# Fitting a two-helix minibinder to a phage repressor domain protein

How can a small protein cover a greasy surface while satisfying the charges scattered around it? That was the problem posed by a bacteriophage CI repressor N-terminal domain-containing protein from Pseudoalteromonas, whose binding site mixed aromatic and aliphatic patches with acidic and basic side chains. The structures and binding outcomes described here were all computer predictions, not measurements.

The target sequence: MTTDTLKKVDIERAAKKLKDEFGVTSERALSLAMGLSQSAFLNAMNRGSLPYEGIVRACVERGISLDSIFGLQQKHVYSNQLNEPTPKFLHSEEFKNEFIHIDTLVESIMDEVVTKTDLPVERLLAVRKSLRPILVDAAIEYDCDHAIVNAIARSSLKLV

The starting binder, 64 residues long: HSLGQRIVMQVIRDKIAQLQGQLRYAQAEKARLGPAGEYEELAIKVLRHKIRRAKRALETVENS

Structure prediction before any mutation:
């Protein structure tokens, strides 16, 4: 993935979070909901940017946390997760649930792609052992996107 | 940079600093636990990913 592609993904992610918060489905509707010209978001996004002044104003007016928009991948999570700088973060319900989500996704995809192969038990165990760390890394990198992690699993299975 | 950009950049910088502190703690816990620290090892991977994404997001705002 190129640097320009990654920057576009980050801009689109922020815009998507804002659309979700404002209850709209298009950049035009989002611009208008924020009191901006109807083309403000599309024009800014075409320049590789966002209408930051309007975003800050609108978020402050609505009580929307800028951290929830521009911070990490905290899509609709509870407010006290990972905000703590202390040892408590390792044992927070939100952090543990994220890990359970990763593990559940990986095991589900493993079962989908490995158990359908016609291999002896010894080979299945070895393939699972080799595949698991690849899928964990992919789940983390792609925010547990089932389709992407499944595609990685299928591709990796062909190489093992 | 505009005032809006500077505000957003500071939000991201504060989050990076928080995550870096969490990473240092998780790394110390993994070192103390050794092989038994599988949970801590996963936490380190997740935190490194979150930091990497936050740094990229900061660059995006800085270059806007």
């Amino acid at each position: 993935m190129t640097t320009d592609t990654l920057k576009k993904v980050d801009i689109e992610r922020a815009a998507k979070k804002l659309k979700d918060e404002f209850g709209v489905t298009s950049e035009r509707a989002l611009s208008l909901a924020m009191g901006l010209s109807q083309s403000a978001f599309l024009n800014a996004m075409n320049r590789g940017s966002l209408p930051y002044e309007g975003i800050v104003r609108a978020c402050v007016e609505r009580g929307i946390s800028l951290d929830s928009i521009f911070g990490l991948q905290q899509k609709h999570v509870y407010s006290n997760q990972l905000n703590e700088p202390t040892p408590k973060f390792l044992h927070s319900e939100e952090f543990k649930n994220e890990f359970i989500h990763i593990d559940t996704l990986v095991e589900s995809i493993m079962d989908e792609v490995v158990t359908k192969t016609d291999l002896p038990v010894e080979r299945l165990l070895a393939v699972r052992k080799s595949l698991r760390p690849i899928l964990v890394d992919a789940a983390i990198e792609y925010d547990c996107d089932h389709a992407i992690v499944n595609a990685i699993a299928r591709s990796s299975l062909k190489l093992v | 940079h505009s005032l809006g950009q500077r505000i957003v950049m500071q939000v991201i910088r504060d989050k990076i600093a928080q995550l870096q502190g969490q990473l240092r703690y998780a790394q110390a816990e993994k070192a103390r636990l050794g092989p038994a620290g599988e949970y801590e090892e996963l936490a380190i991977k997740v935190l490194r990913h979150k930091i990497r994404r936050a740094k990229r997001a900061l660059e995006t705002v800085e270059n806007s």

Each trial made one or two replacements in the baseline, the best binder found up to that point.

## 1. L47→F and R53→K

Together, L47→F and R53→K in the second helix were predicted to be neutral. Phenylalanine met the same target rings as leucine, F89 and F95. Lysine kept the salt bridge to target D143 and avoided arginine's close approach to positively charged target R13, but the pair brought no net gain and was not kept.

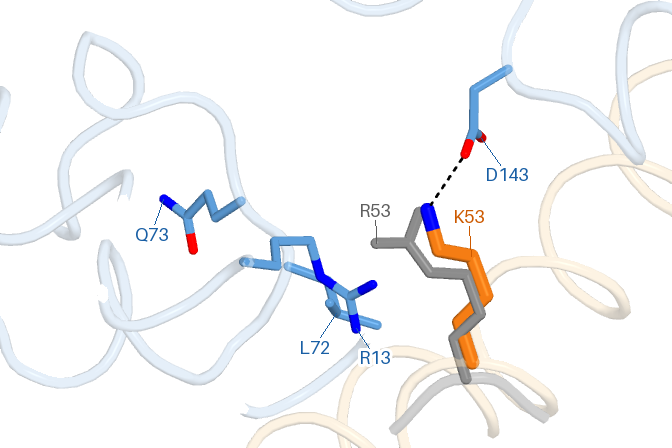
R53→K is shown with the old side chain gray, the new one orange, and target R13, L72, Q73 and D143 blue. Dashes in these pictures mark polar contacts in a single prediction; the text goes by what most predictions agree on, which may be fewer bonds.

## 2. Q22→D and Y25→L

With Q22→D and Y25→L in the first helix, the design ranked level with the baseline. Aspartate lost glutamine's hydrogen bond to the backbone of target L82, and leucine lost tyrosine's contact with target L90. Binder E29 now reached L90, perhaps compensating. The baseline stood.

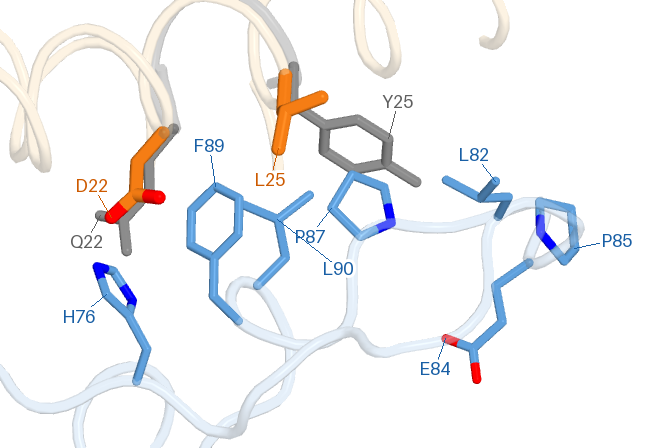
Q22→D and Y25→L are shown near target L82, P87, F89 and L90.

## 3. E38→R

E38→R was expected neither to help nor to hurt, and was left behind. Neither side chain at this second-helix position held a steady contact with the target, which probably explained why even a charge reversal was tolerated.

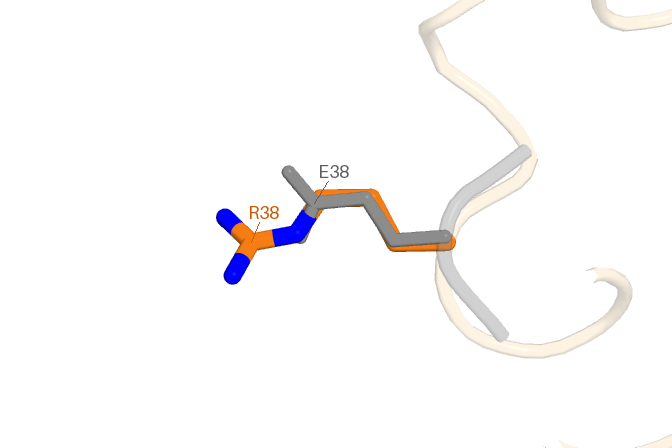
E38→R is shown, with no target residue near enough to draw.

## 4. Q22→M

Q22→M left the ranking essentially unchanged. Methionine gave up the hydrogen bond to the backbone of target L82, stayed against target F89 and added contact with target P85. This exchange of polar for nonpolar contact apparently came out even, and the starting design remained the baseline.

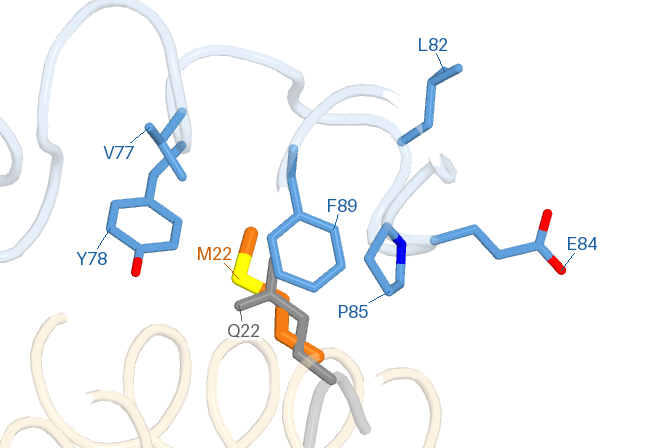
Q22→M is shown among target V77, L82, P85 and F89.

## 5. E29→F and R53→A

The combination of E29→F and R53→A ranked lower and was dropped. Binder E29, in the first helix, had lacked a steady partner, whereas alanine removed the side chain that had paired with target D143. The new complex could not be modelled reliably, so no contacts were available to explain the decline.

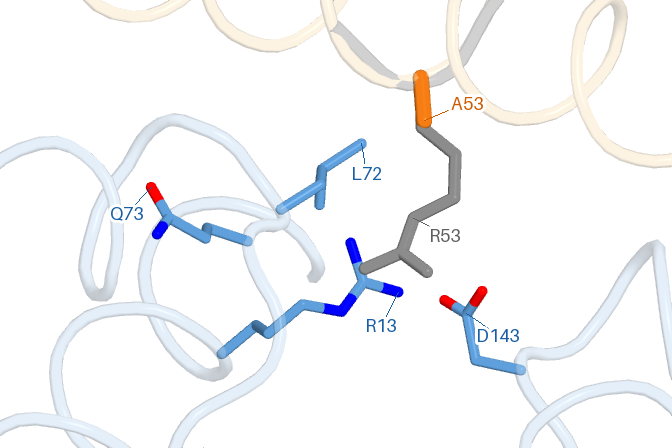
R53→A is shown beside target R13, L72, Q73 and D143.

## 6. A43→M and T60→Y

No real change in affinity was expected from A43→M with T60→Y, both in the second helix. Methionine lay against target F95 and F99, as alanine had. Tyrosine retained threonine's contact with target I11 and extended to target G48 and S49, hydrogen-bonding to the latter's backbone. The wider reach brought no advantage, and neither replacement was retained.

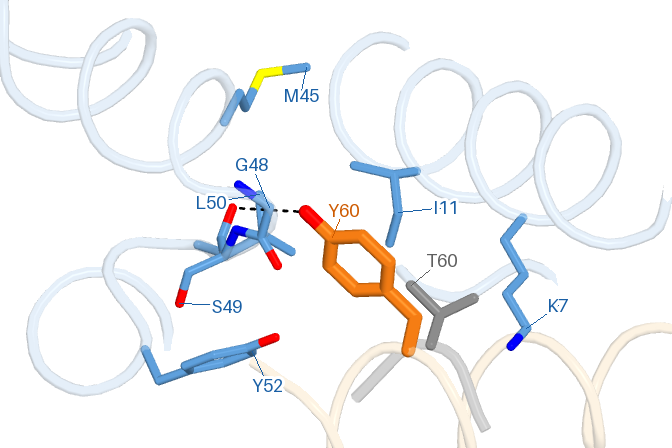
T60→Y is shown with target I11, G48, S49 and Y52.

## 7. V46→I and A57→L

With V46→I and A57→L, the modelled interface improved greatly. Isoleucine kept valine's contacts with target F99 and I140 and also reached target I102. Farther along the second helix, alanine had only grazed target D10 and F70, whereas leucine settled against the F70 ring.

Both replacements added nonpolar bulk facing nonpolar surface, plausibly filling space that the smaller residues had left open. Neither was tested alone, so the credit belonged to the pair, which entered the new baseline.

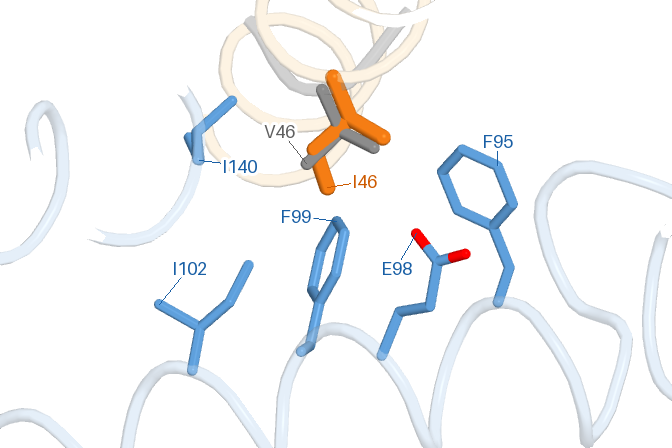
V46→I is shown among target F95, E98, F99, I102 and I140.

## 8. E40→Q

E40→Q was predicted to be deleterious and was discarded. Both side chains merely brushed target L90 from the second helix, so local contacts offered no explanation. Elsewhere, hydrogen bonds from binder Q22 to target Q74 and from binder R53 to the backbone of target G71 disappeared.

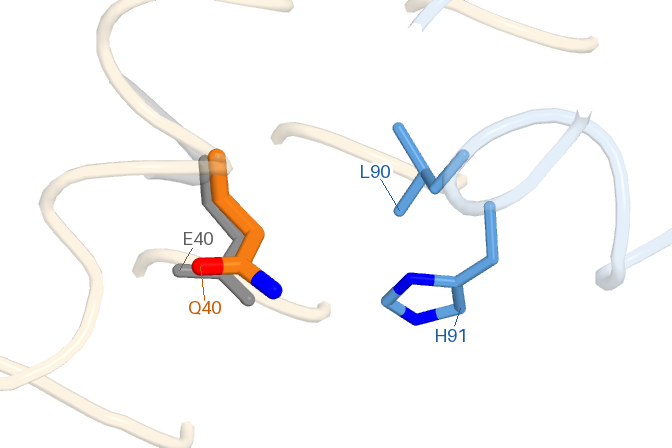
E40→Q is shown near target L90 and H91.

## 9. V8→I and K50→R

Pairing V8→I with K50→R was expected to reduce affinity. In the first helix, isoleucine added target V56 to valine's partners, Y52 and F70. In the second, arginine kept the salt bridge to target E98, formed another with target E94 and touched target F95. These apparent gains did not account for the decline, and the baseline held.

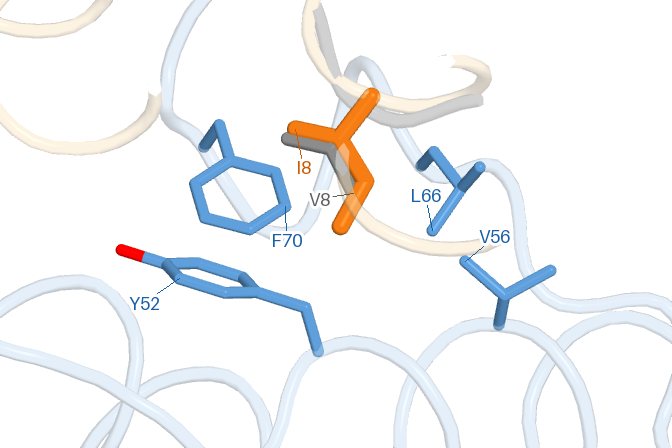
V8→I is shown with target Y52, V56, L66 and F70.

## 10. R56→E

The modelled interface deteriorated sharply with R56→E, which was rejected. From the second helix, arginine had rested against target L6 and K7 and formed a salt bridge with target D10. Glutamate lost those interactions and scarcely reached D10. Putting a negative charge where a positive one had faced an aspartate was the likely cause.

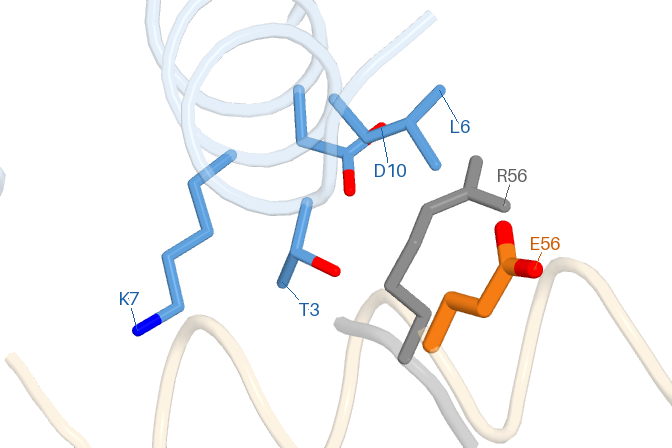
R56→E is shown beside target T3, L6, K7 and D10.

## 11. L3→R

L3→R, at the start of the first helix, was predicted to be neutral and was not adopted. Leucine's backbone had hydrogen-bonded to target E53. Arginine made only a glancing contact there despite its complementary charge, and binder S2 also lost its hydrogen bond to E53. Those bonds seemed dispensable in this variant.

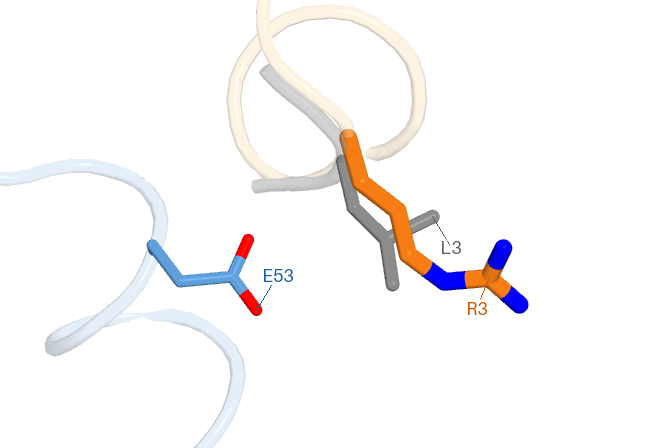
L3→R is shown next to target E53.

## 12. E29→V and S64→E

The design carrying E29→V and S64→E ranked far lower and was set aside. Valine lost glutamate's faint contact with target L90. At the binder's C-terminus, serine had hydrogen-bonded to target S49 and Y52, while glutamate lay against them without those bonds. A charge held there without a partner may have been costly, although neither replacement was isolated.

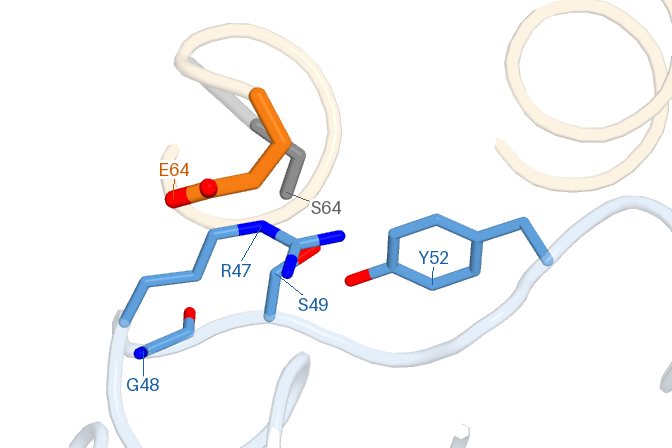
S64→E is shown with target R47, G48, S49 and Y52.

## 13. L42→I

L42→I made no appreciable difference to predicted affinity, leaving the baseline in place. Isoleucine kept leucine's contact with target F99 and added target V136, while its second-helix neighbour I46 lost contact with F99. The packing seemed to have been redistributed without becoming better.

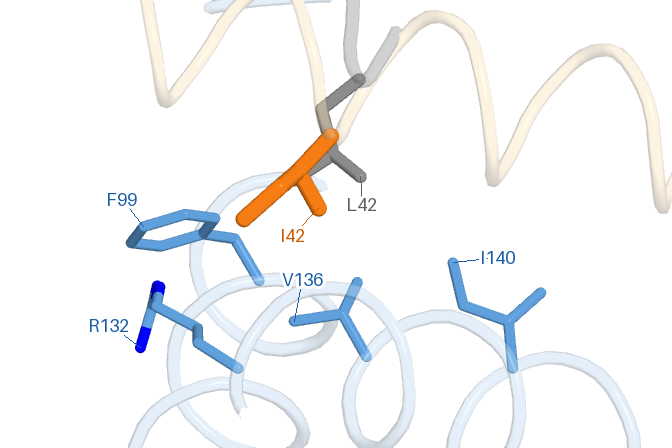
L42→I is shown among target F99, R132, V136 and I140.

## 14. L3→I and E59→A

L3→I and E59→A together were expected to hurt substantially, and neither was kept. Isoleucine lost the backbone hydrogen bond to target E53. Near the end of the second helix, alanine gave up both packing and a salt bridge with target K7, and binder R56 lost contact with K7 too. Releasing that lysine was a plausible cause, though position 3 may have contributed.

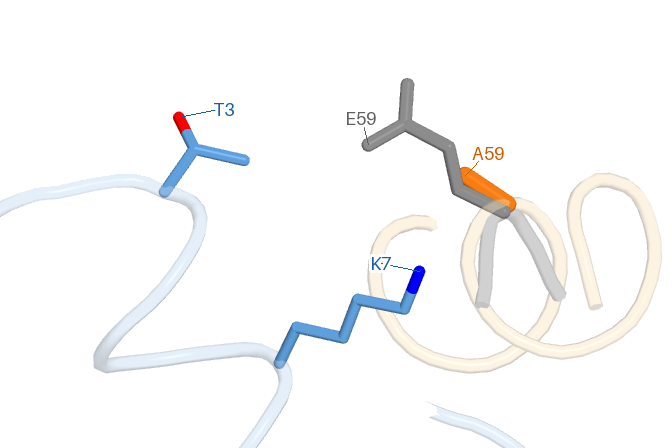
E59→A is shown near target T3 and K7.

## 15. V61→I

V61→I ranked below the baseline and went no further. Both residues met target Y52 from the end of the second helix. The extra carbon may have fitted awkwardly, but the contacts themselves revealed no cause.

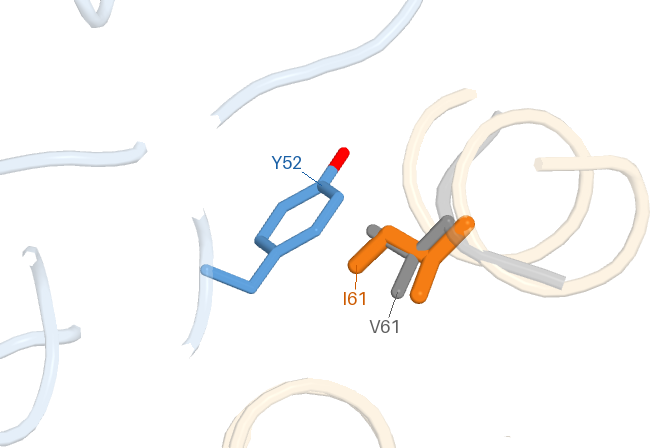
V61→I is shown beside target Y52.

## 16. L3→F

Reduced affinity was predicted for L3→F, so leucine stayed. The backbone hydrogen bond to target E53 vanished, but that had also happened with the neutral arginine replacement. Here, binder K15, Q22 and R53 also lost hydrogen bonds to the target loop containing G71, L72 and Q74, suggesting a wider shift in the fit.

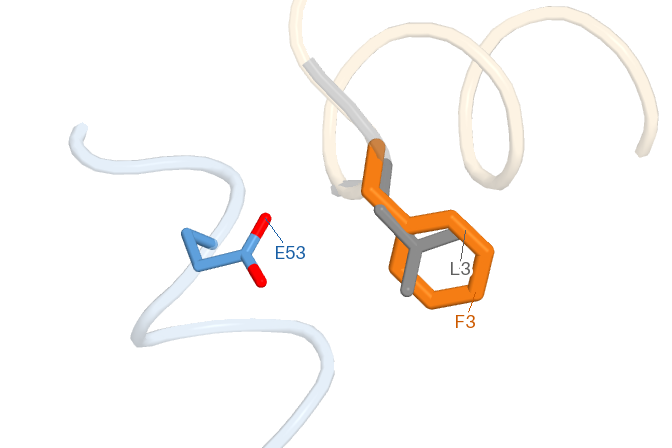
L3→F is shown next to target E53.

## 17. Q22→M

Q22→M, now made alongside binder I46 and L57, was predicted to be beneficial and joined the baseline. Glutamine had hydrogen-bonded to target Q74 and touched target F89. Methionine gave up the bond and lay against target V77 and F89, both suited to its flexible, nonpolar chain.

In trial 4, the same replacement had reached target P85 instead of V77 and made no difference. Its value apparently depended on how that target loop sat against the rest of the binder.

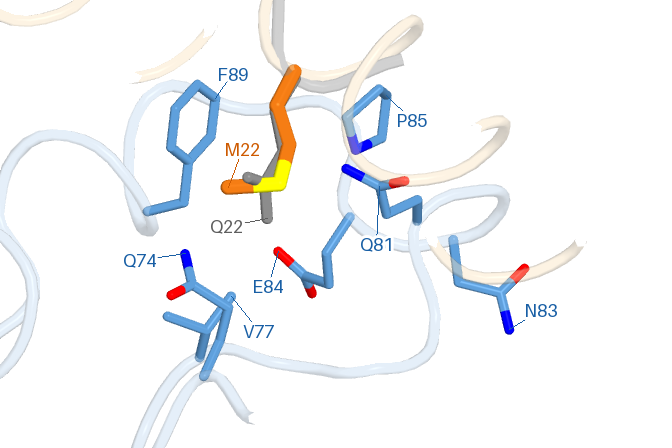
Q22→M is shown among target Q74, V77, P85 and F89.

## The resulting binder

The best design carried Q22→M, V46→I and A57→L. It ranked far higher than the start, and its interface was predicted with confidence.

The final sequence: HSLGQRIVMQVIRDKIAQLQGMLRYAQAEKARLGPAGEYEELAIKILRHKIRRAKRLLETVENS

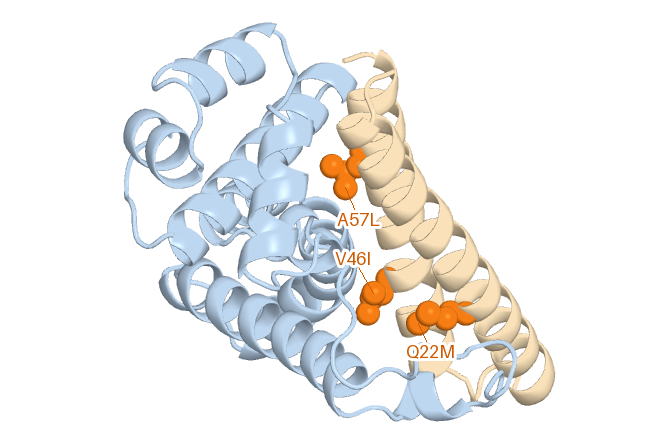
The whole final complex is shown with the target pale blue, the binder pale orange and the side chains that differ from the start as orange spheres.

## What this target wanted from a binder

The predictions favored nonpolar side chains of well-matched size. On the second helix, these were isoleucine at 46, against target F95, I102 and I140, together with leucine at 57, against target F70 and L72. With those in place, methionine was preferred at 22, facing target V77 and F89. Binder V8, Y25, L42 and V61 supplied further packing.

Around these patches, the predictions favored keeping complementary polar groups, most clearly binder R56 opposite target D10. Paired replacements gave less direct support for an acid at 59 facing target K7 and a small hydrogen-bonding residue at 64. A long basic side chain at 53 also seemed preferable to alanine, although the best design did without its salt bridge to target D143.

The changes to avoid, by these predictions, were a negative charge at binder position 56, glutamine at 40, phenylalanine at 3, isoleucine at 61, and isoleucine at 8 combined with arginine at 50. Larger side chains and added contacts were not enough in themselves: extra bulk was favored only at particular positions, where the target's nonpolar surface appeared to have room for it.